Nanobody substitutions against 6-carboxy-5,6,7,8-tetrahydropterin synthase

The target is 6-carboxy-5,6,7,8-tetrahydropterin synthase from Chloroflexota, or possibly one domain of it. The binder is a 117-residue nanobody.

Target sequence: MYQLFVEEHFDAAHYLPEYNGKCERLHGHRFKVVVRVEAESVGSDGTAYDFAEIKRLLRELLSQVDHTCLNELGPFSAKAPSSENIAAWLYWELQPRFEDTPVRLANVEVWESPTAGVSYSP

Starting nanobody: EVQLVESGGGLVQPGRSLTLSCAASGFSVTLYNMGWYRQAPGKQRELVAAIVFLDKKYADSVKGRFTISRDNAKNSIYLQMNSLRPEDTALYYCAANKNPDEDYEYWGQGTQVTVSS

In silico complex, binder last:
């Protein structure tokens, strides 16, 4: 079993509503996103899958959220755009892109800082 | 300019199936909450199915028979309607918004579905 991974970044603002409300402030992050894909074998060229294709798919999706306020997007109007919810959203937006491929989307990580991140898999 | 264009309606016999399509332009279906509504003559418009975040919601009357789906590459949503009943006869609308607590921002013109013997 091989795990391939690629990483990309996007810049976005968000706020996370809290019980007392006074801690709600719009703030920005450079989010790191790591996508992991599983393959059972390598092809005749010695590779399990094309990293450039995984990166292309990820950049296509992230370009829709880059330089936005995540709270203003439809998906995050009812669900606060926490790293957890961003990771889950990215996973399910990407998953169909791998259905007709020999590989499987294993998980998506979202890091809101160099030291704090979340990994989502179903 | 923003448009939602429904298609796929028609006259069908009870028990048969139809697939409705809604093609969006002027915005990305990935970034909006999307839904199907219907209105029968003399009745209020009612929700049939919606996609909000990762959740799909269905009216109780259509659960198990209808399936909403989204195709981001075609910027479209669909409604697969199986086991159609005369009570499903209505004008079906596609709708979109960014805030689920507010009225839907965009509506299509609707496509007629008629289920009769």
């Amino acid at each position: 079993m091989y795990q391939l991974f690629v990483e990309e970044h996007f810049d976005a603002a968000h706020y996370l509503p809290e019980y007392n409300g006074k801690c709600e402030r719009l703030h920005g992050h450079r989010f790191k996103v790591v996508v992991r894909v599983e393959a059972e074998s390598v092809g005749s060229d010695g590779t399990a899958y094309d990293f450039a294709e995984i990166k292309r798919l990820l950049r296509e999706l992230l370009s829709q959220v880059d330089h936005t306020c995540l709270n203003e997007l439809g998906p995050f109007s009812a669900k606060a755009p926490s790293s957890e919810n961003i990771a889950a959203w990215l996973y399910w937006e990407l998953q169909p892109r791998f259905e007709d491929t020999p590989v499987r989307l294993a998980n998506v990580e979202v890091w809101e800082s160099p030291t704090a991140g979340v990994s989502y898999s179903p | 300019e923003v448009q939602l264009v429904e298609s796929g309606g028609g006259l069908v016999q009870p028990g048969r199936s139809l697939t409705l399509s809604c093609a969006a332009s002027g915005f990305s279906v990935t970034l909006y909450n999307m839904g199907w509504y219907r209105q029968a003559p003399g009745k209020q418009r009612e929700l049939v199915a919606a996609i909000v975040f990762l959740d799909k919601k269905y009216a109780d009357s259509v659960k198990g028979r209808f399936t909403i789906s989204r195709d981001n590459a075609k910027n479209s949503i669909y409604l697969q309607m199986n086991s159609l009943r005369p009570e499903d006869t209505a004008l079906y609308y596609c709708a979109a918004n960014k805030n689920p607590d507010e009225d839907y921002e965009y509506w299509g013109q609707g496509t007629q579905v008629t289920v009769s013997s």

Numbering runs sequentially along each chain and follows no antibody scheme. The target's site is mostly helical, taking in L61 and Q64, the stretch from E72 to K79, and a surface formed by N85, A88, W89, W92 and E93.

All structures and binding changes here are computed from predicted interfaces, not measured. Each round makes a substitution in the template, the best nanobody so far, and is judged against it.

Round 1. What does F53->N do in the binder's CDR2 loop?

Prediction: The modelled interaction gets much weaker. F53 rests against the target's P75, F76, K79, N85 and W89, whereas the asparagine variant cannot be placed reliably. A small amide is probably a poor replacement for a ring among proline and aromatic side chains. The template keeps F53.

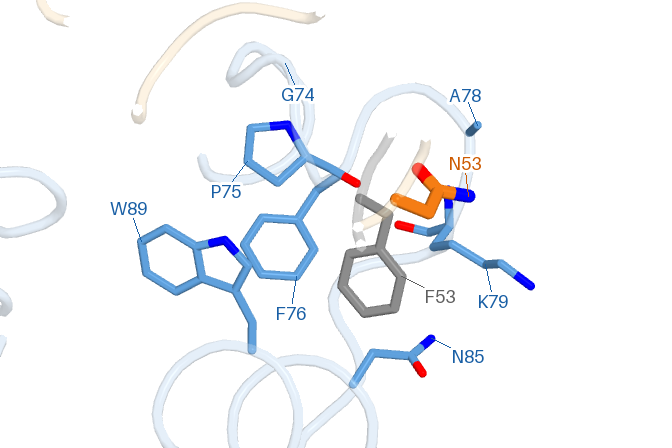
F53->N laid onto the earlier design's pose, with the old side chain gray, the new one orange and target residues, including P75, F76 and W89, blue. The close-ups each come from a single predicted structure, whose polar contacts are dashed; the text goes by what most predictions agree on, which may be fewer bonds.

Round 2. How does P100->V in CDR3 affect the interface?

Prediction: The modelled interface improves greatly. Proline only grazes the target's S77 and A78; valine settles against both and makes a backbone hydrogen bond to S77, while binder K98 loses its own to that residue. Valine has the backbone NH that proline lacks and allows different loop shapes, either of which may help. This variant becomes the template.

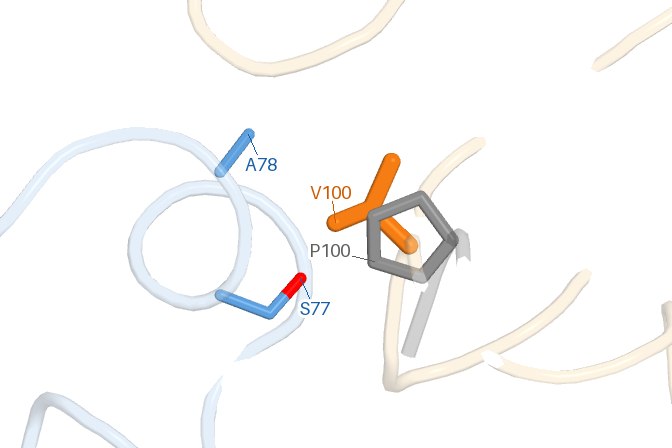
P100->V beside target residues S77 and A78.

Round 3. What follows from T30->R in CDR1?

Prediction: Predicted affinity is far lower. Threonine lies against the target's W89 and E93, but with arginine no dependable binding arrangement emerges. Although arginine could in principle pair with E93, its long, charged side chain may fit poorly here. The substitution is dropped.

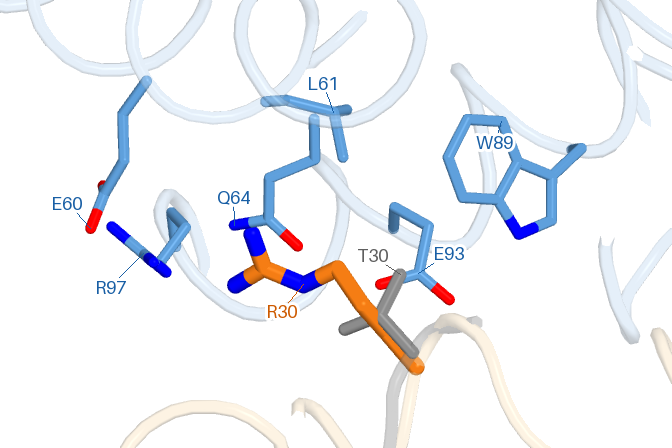
T30->R with target residues including L61, Q64, W89 and E93.

Round 4. How does the nanobody respond to F53->S in CDR2?

Prediction: The modelled interface deteriorates sharply. The variant's position on the target is uncertain. Serine is small and polar, and presumably cannot cover the surface that phenylalanine spans between the target's P75, F76 and W89. F53 stays.

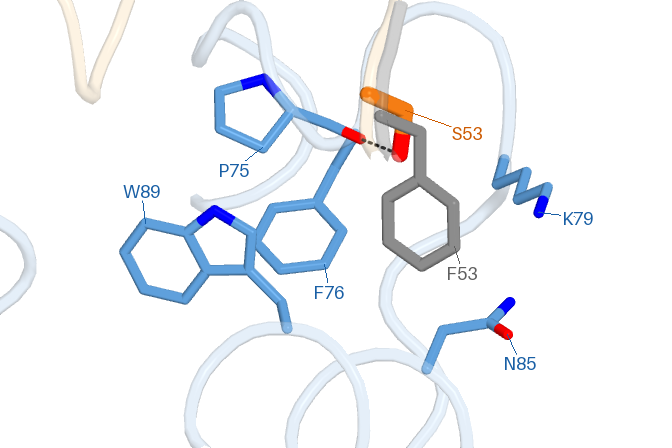
F53->S among target residues P75, F76, K79, N85 and W89.

Round 5. What is the effect of N33->S in CDR1?

Prediction: A much weaker modelled interaction results. N33 sits against the target's G74 and hydrogen-bonds to its backbone and to S77. Serine can also form hydrogen bonds but may be too short to bridge these partners, and the variant has no trustworthy placement. The template is unchanged.

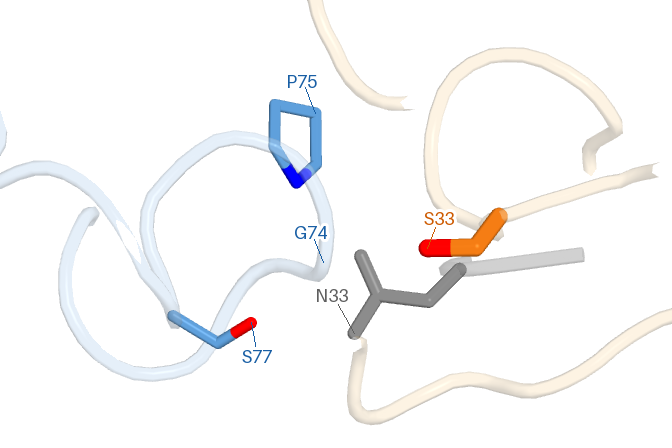
N33->S near target residues G74, P75 and S77.

Round 6. What happens with T30->L in CDR1?

Prediction: Predicted affinity is higher. Leucine keeps threonine's contacts with the target's W89 and E93 and also reaches Q64, which binder L31 stops touching. Given arginine's result, the position seems to suit moderate, nonpolar bulk more than length alone. L30 joins V100 in the template.

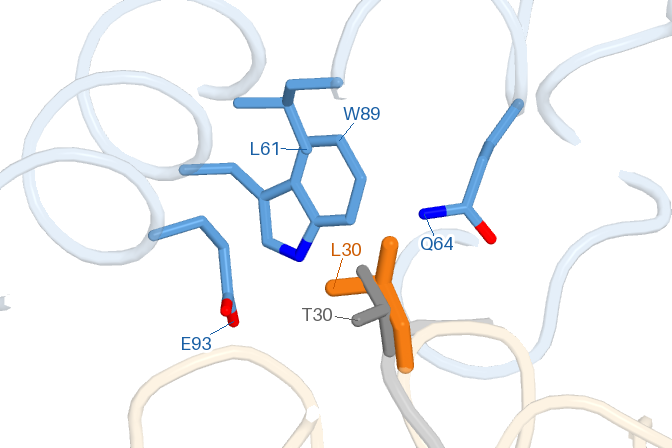
T30->L with target residues L61, Q64, W89 and E93.

Round 7. What does the charge reversal K57->E do in CDR2?

Prediction: The modelled interaction is essentially unchanged. Neither lysine nor glutamate holds a lasting contact with the target, which probably explains why the charge matters so little. The template retains K57.

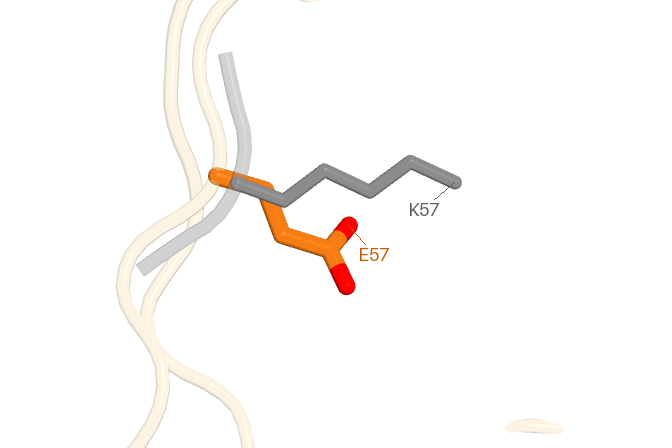
K57->E, with no target residue close enough to be drawn.

Round 8. How does N33->D in CDR1 fare?

Prediction: Predicted affinity is much lower. Where asparagine links the target's G74 and S77, aspartate yields no reliable complex. It is similar in size but negatively charged and lacks the amide's hydrogen-bond donor, so it would probably be a poor partner for a backbone carbonyl. N33 is kept.

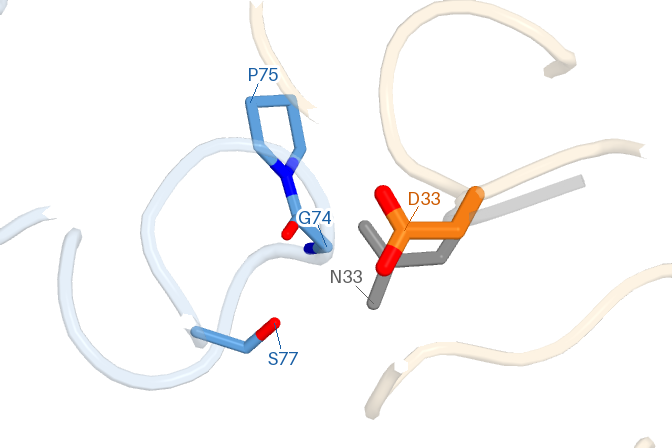
N33->D beside target residues G74, P75 and S77.

Round 9. What comes of V100->P, which restores the starting residue in CDR3?

Prediction: The modelled interaction gets weaker. Valine's backbone hydrogen bond to the target's S77 disappears, and its close fit against S77 and A78 dwindles to a light touch. This agrees with round 2, and V100 remains.

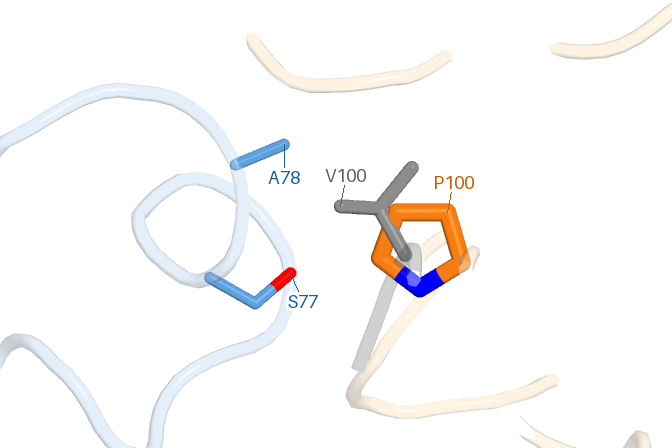
V100->P next to target residues S77 and A78.

Round 10. How does Y32->R in CDR1 change the picture?

Prediction: The modelled interface deteriorates. Tyrosine and arginine both merely brush the target's G74 and P75, so the contacts do not explain the loss. Tyrosine might help support the loop's shape, and it stays in the template.

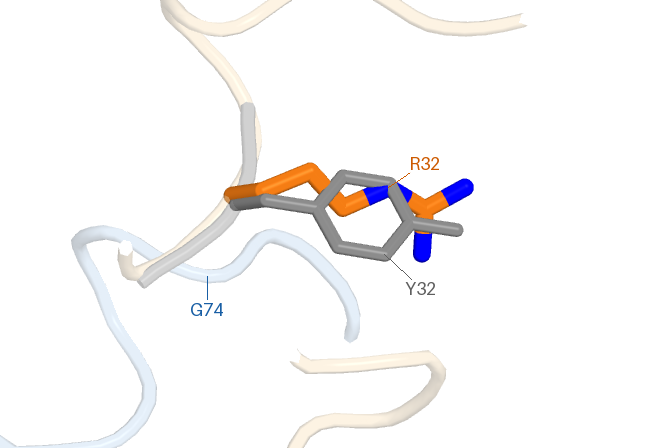
Y32->R near target residue G74.

Round 11. What is the result of V52->M in CDR2?

Prediction: Predicted affinity is lower. Either residue makes only glancing contact with the target's A78, leaving the cause unclear. Branched valine may steady the neighbouring binder residue F53 better than flexible methionine does. V52 is retained.

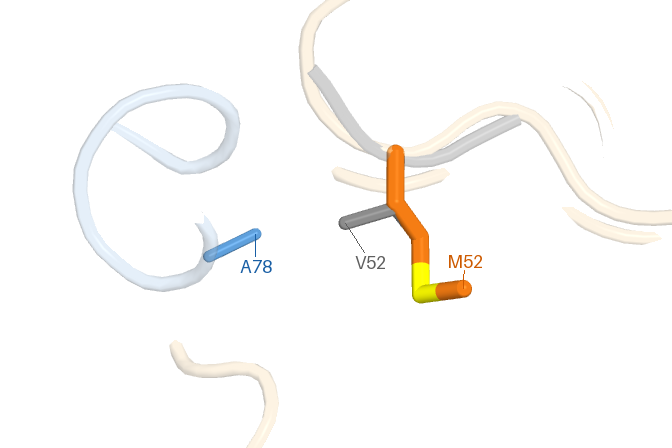
V52->M beside target residue A78.

Round 12. What does N33->L do in CDR1?

Prediction: The modelled interaction becomes far weaker. No convincing bound arrangement is found. Leucine has roughly asparagine's shape, but its side chain cannot hydrogen-bond to the target's G74 or S77, suggesting that filling the space is not enough. The template keeps N33.

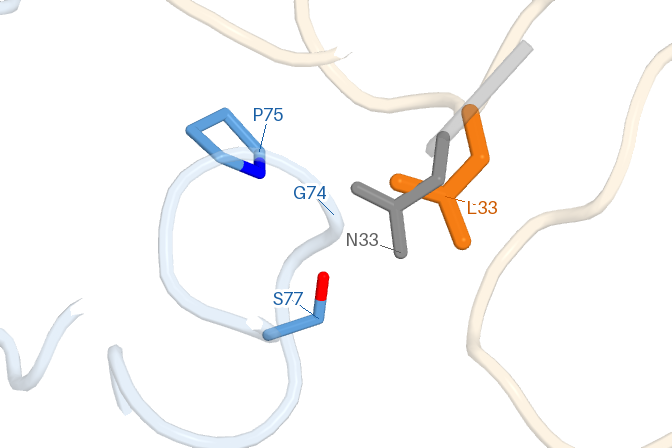
N33->L with target residues G74, P75 and S77.

Round 13. How does the nanobody respond to N97->R in CDR3?

Prediction: The modelled interaction gets stronger. Neither residue touches the target consistently, so direct contacts do not account for the gain. An effect on loop shape or longer-range electrostatics is possible. R97 enters the template alongside L30 and V100.

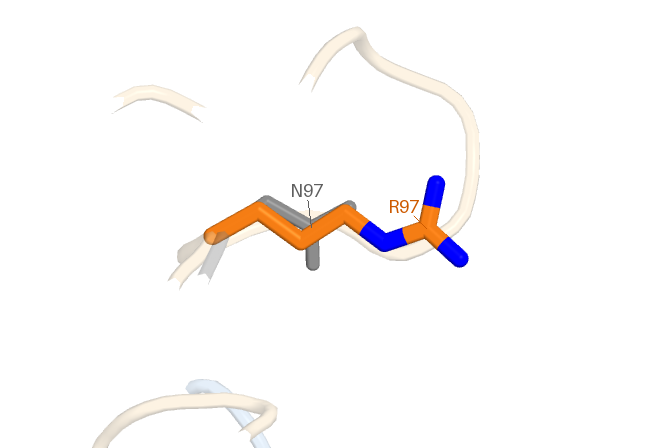
N97->R in the binder, with no target residue near enough to show.

Round 14. What follows from F53->L in CDR2?

Prediction: The modelled interface deteriorates greatly. Leucine still meets the target's P75, F76, K79 and W89 but loses N85, and binder D55 gains a salt bridge to target K79. The new charge pair evidently does not compensate, which suggests that phenylalanine's broad, flat ring matters beyond its hydrophobicity. F53 stays.

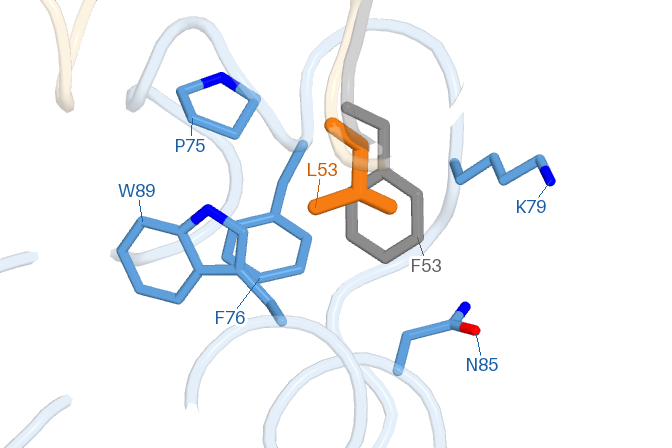
F53->L among target residues P75, F76, K79, N85 and W89.

Round 15. What happens with K98->Y in CDR3?

Prediction: Predicted affinity is far lower. In the current template, K98 again has a backbone hydrogen bond to the target's S77. Tyrosine instead lies along target E72, L73 and G74 and hydrogen-bonds to the E72 backbone. Meanwhile, binder N33 loses its packing against G74 and its bond to S77. The ring may win its contacts by displacing more valuable ones, and it is not carried forward.

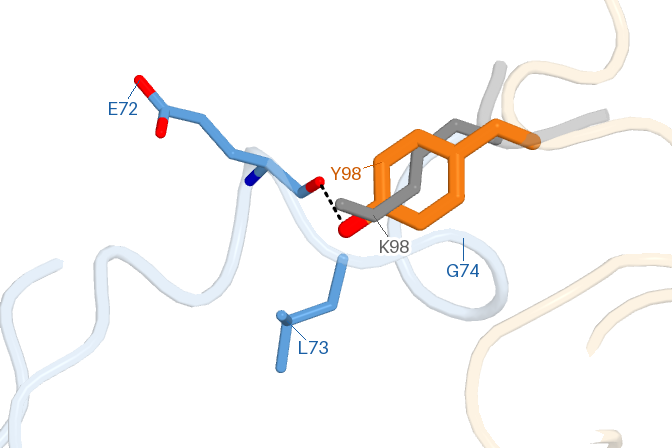
K98->Y beside target residues E72, L73 and G74.

Round 16. How does F53->I in CDR2 fare?

Prediction: The modelled interaction weakens sharply. The variant cannot be positioned with confidence. Isoleucine is hydrophobic, but its shorter, branched shape probably cannot reproduce the ring's fit against the target's P75, F76 and W89. The template is unchanged.

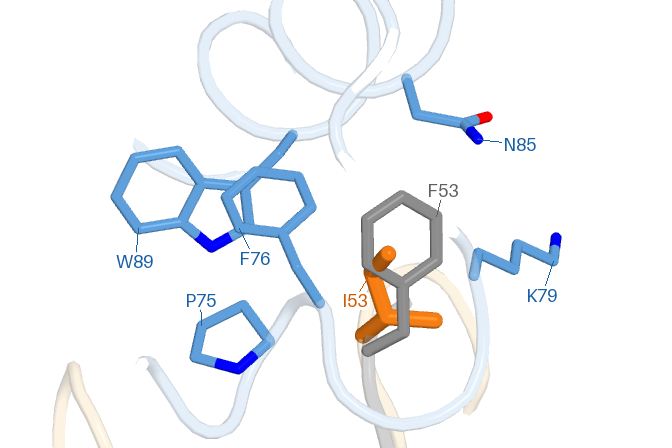
F53->I with target residues P75, F76, K79, N85 and W89.

Round 17. What does N33->S do in CDR1 now that the template carries L30 and R97?

Prediction: As in round 5, predicted affinity is much lower. Serine holds no lasting target contact, so the hydrogen bonds to G74 and S77 are gone. Binder V52 now meets target G74, while binder F53 gains target W92 but leaves F76, K79 and N85. This shift suggests that N33 also helps align CDR2 on the site. N33 is kept.

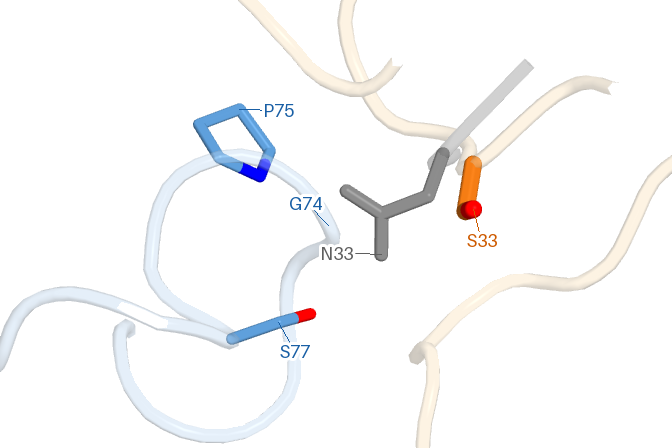
N33->S near target residues G74, P75 and S77.

The best design overall is the template from round 13, carrying T30->L/N97->R/P100->V. Its predicted affinity is far higher than the starting nanobody's, and its interface is modelled with confidence.

Final nanobody: EVQLVESGGGLVQPGRSLTLSCAASGFSVLLYNMGWYRQAPGKQRELVAAIVFLDKKYADSVKGRFTISRDNAKNSIYLQMNSLRPEDTALYYCAARKNVDEDYEYWGQGTQVTVSS

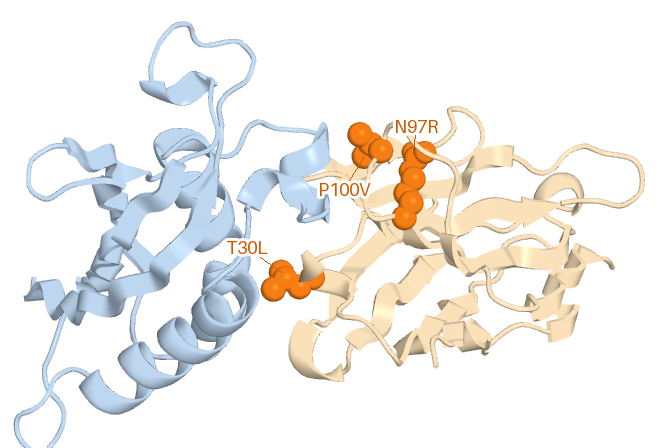
The whole final complex, with the target pale blue, the binder pale orange and side chains that differ from the start as orange spheres.

What does this target want from a binder?

The predictions favor phenylalanine at binder position 53, against the target's P75, F76, K79, N85 and W89, and asparagine at 33, bridging target G74 and S77. They prefer nonpolar leucine at 30, beside target Q64, W89 and E93, and valine at 100, which fits against target S77 and A78 and bonds through its backbone. Arginine is favored at binder position 97, for reasons the contacts leave open.

Other contacts are present in both the starting and final models, though no substitution tests them. Binder L54 lies against target A88, W89 and W92, binder L31 shares a backbone hydrogen bond with target G74, and binder S28 bonds to target Q64. The nanobody's framework residues R70 and N72 engage target E93 through a salt bridge and a hydrogen bond, respectively.

In the binder, the predictions argue against small polar or aliphatic replacements at 53; serine, aspartate or leucine at 33; arginine at 30 or 32; methionine at 52; and proline at 100. They also disfavor tyrosine at 98, whose new contacts come with the loss of existing ones to the target's G74 and S77.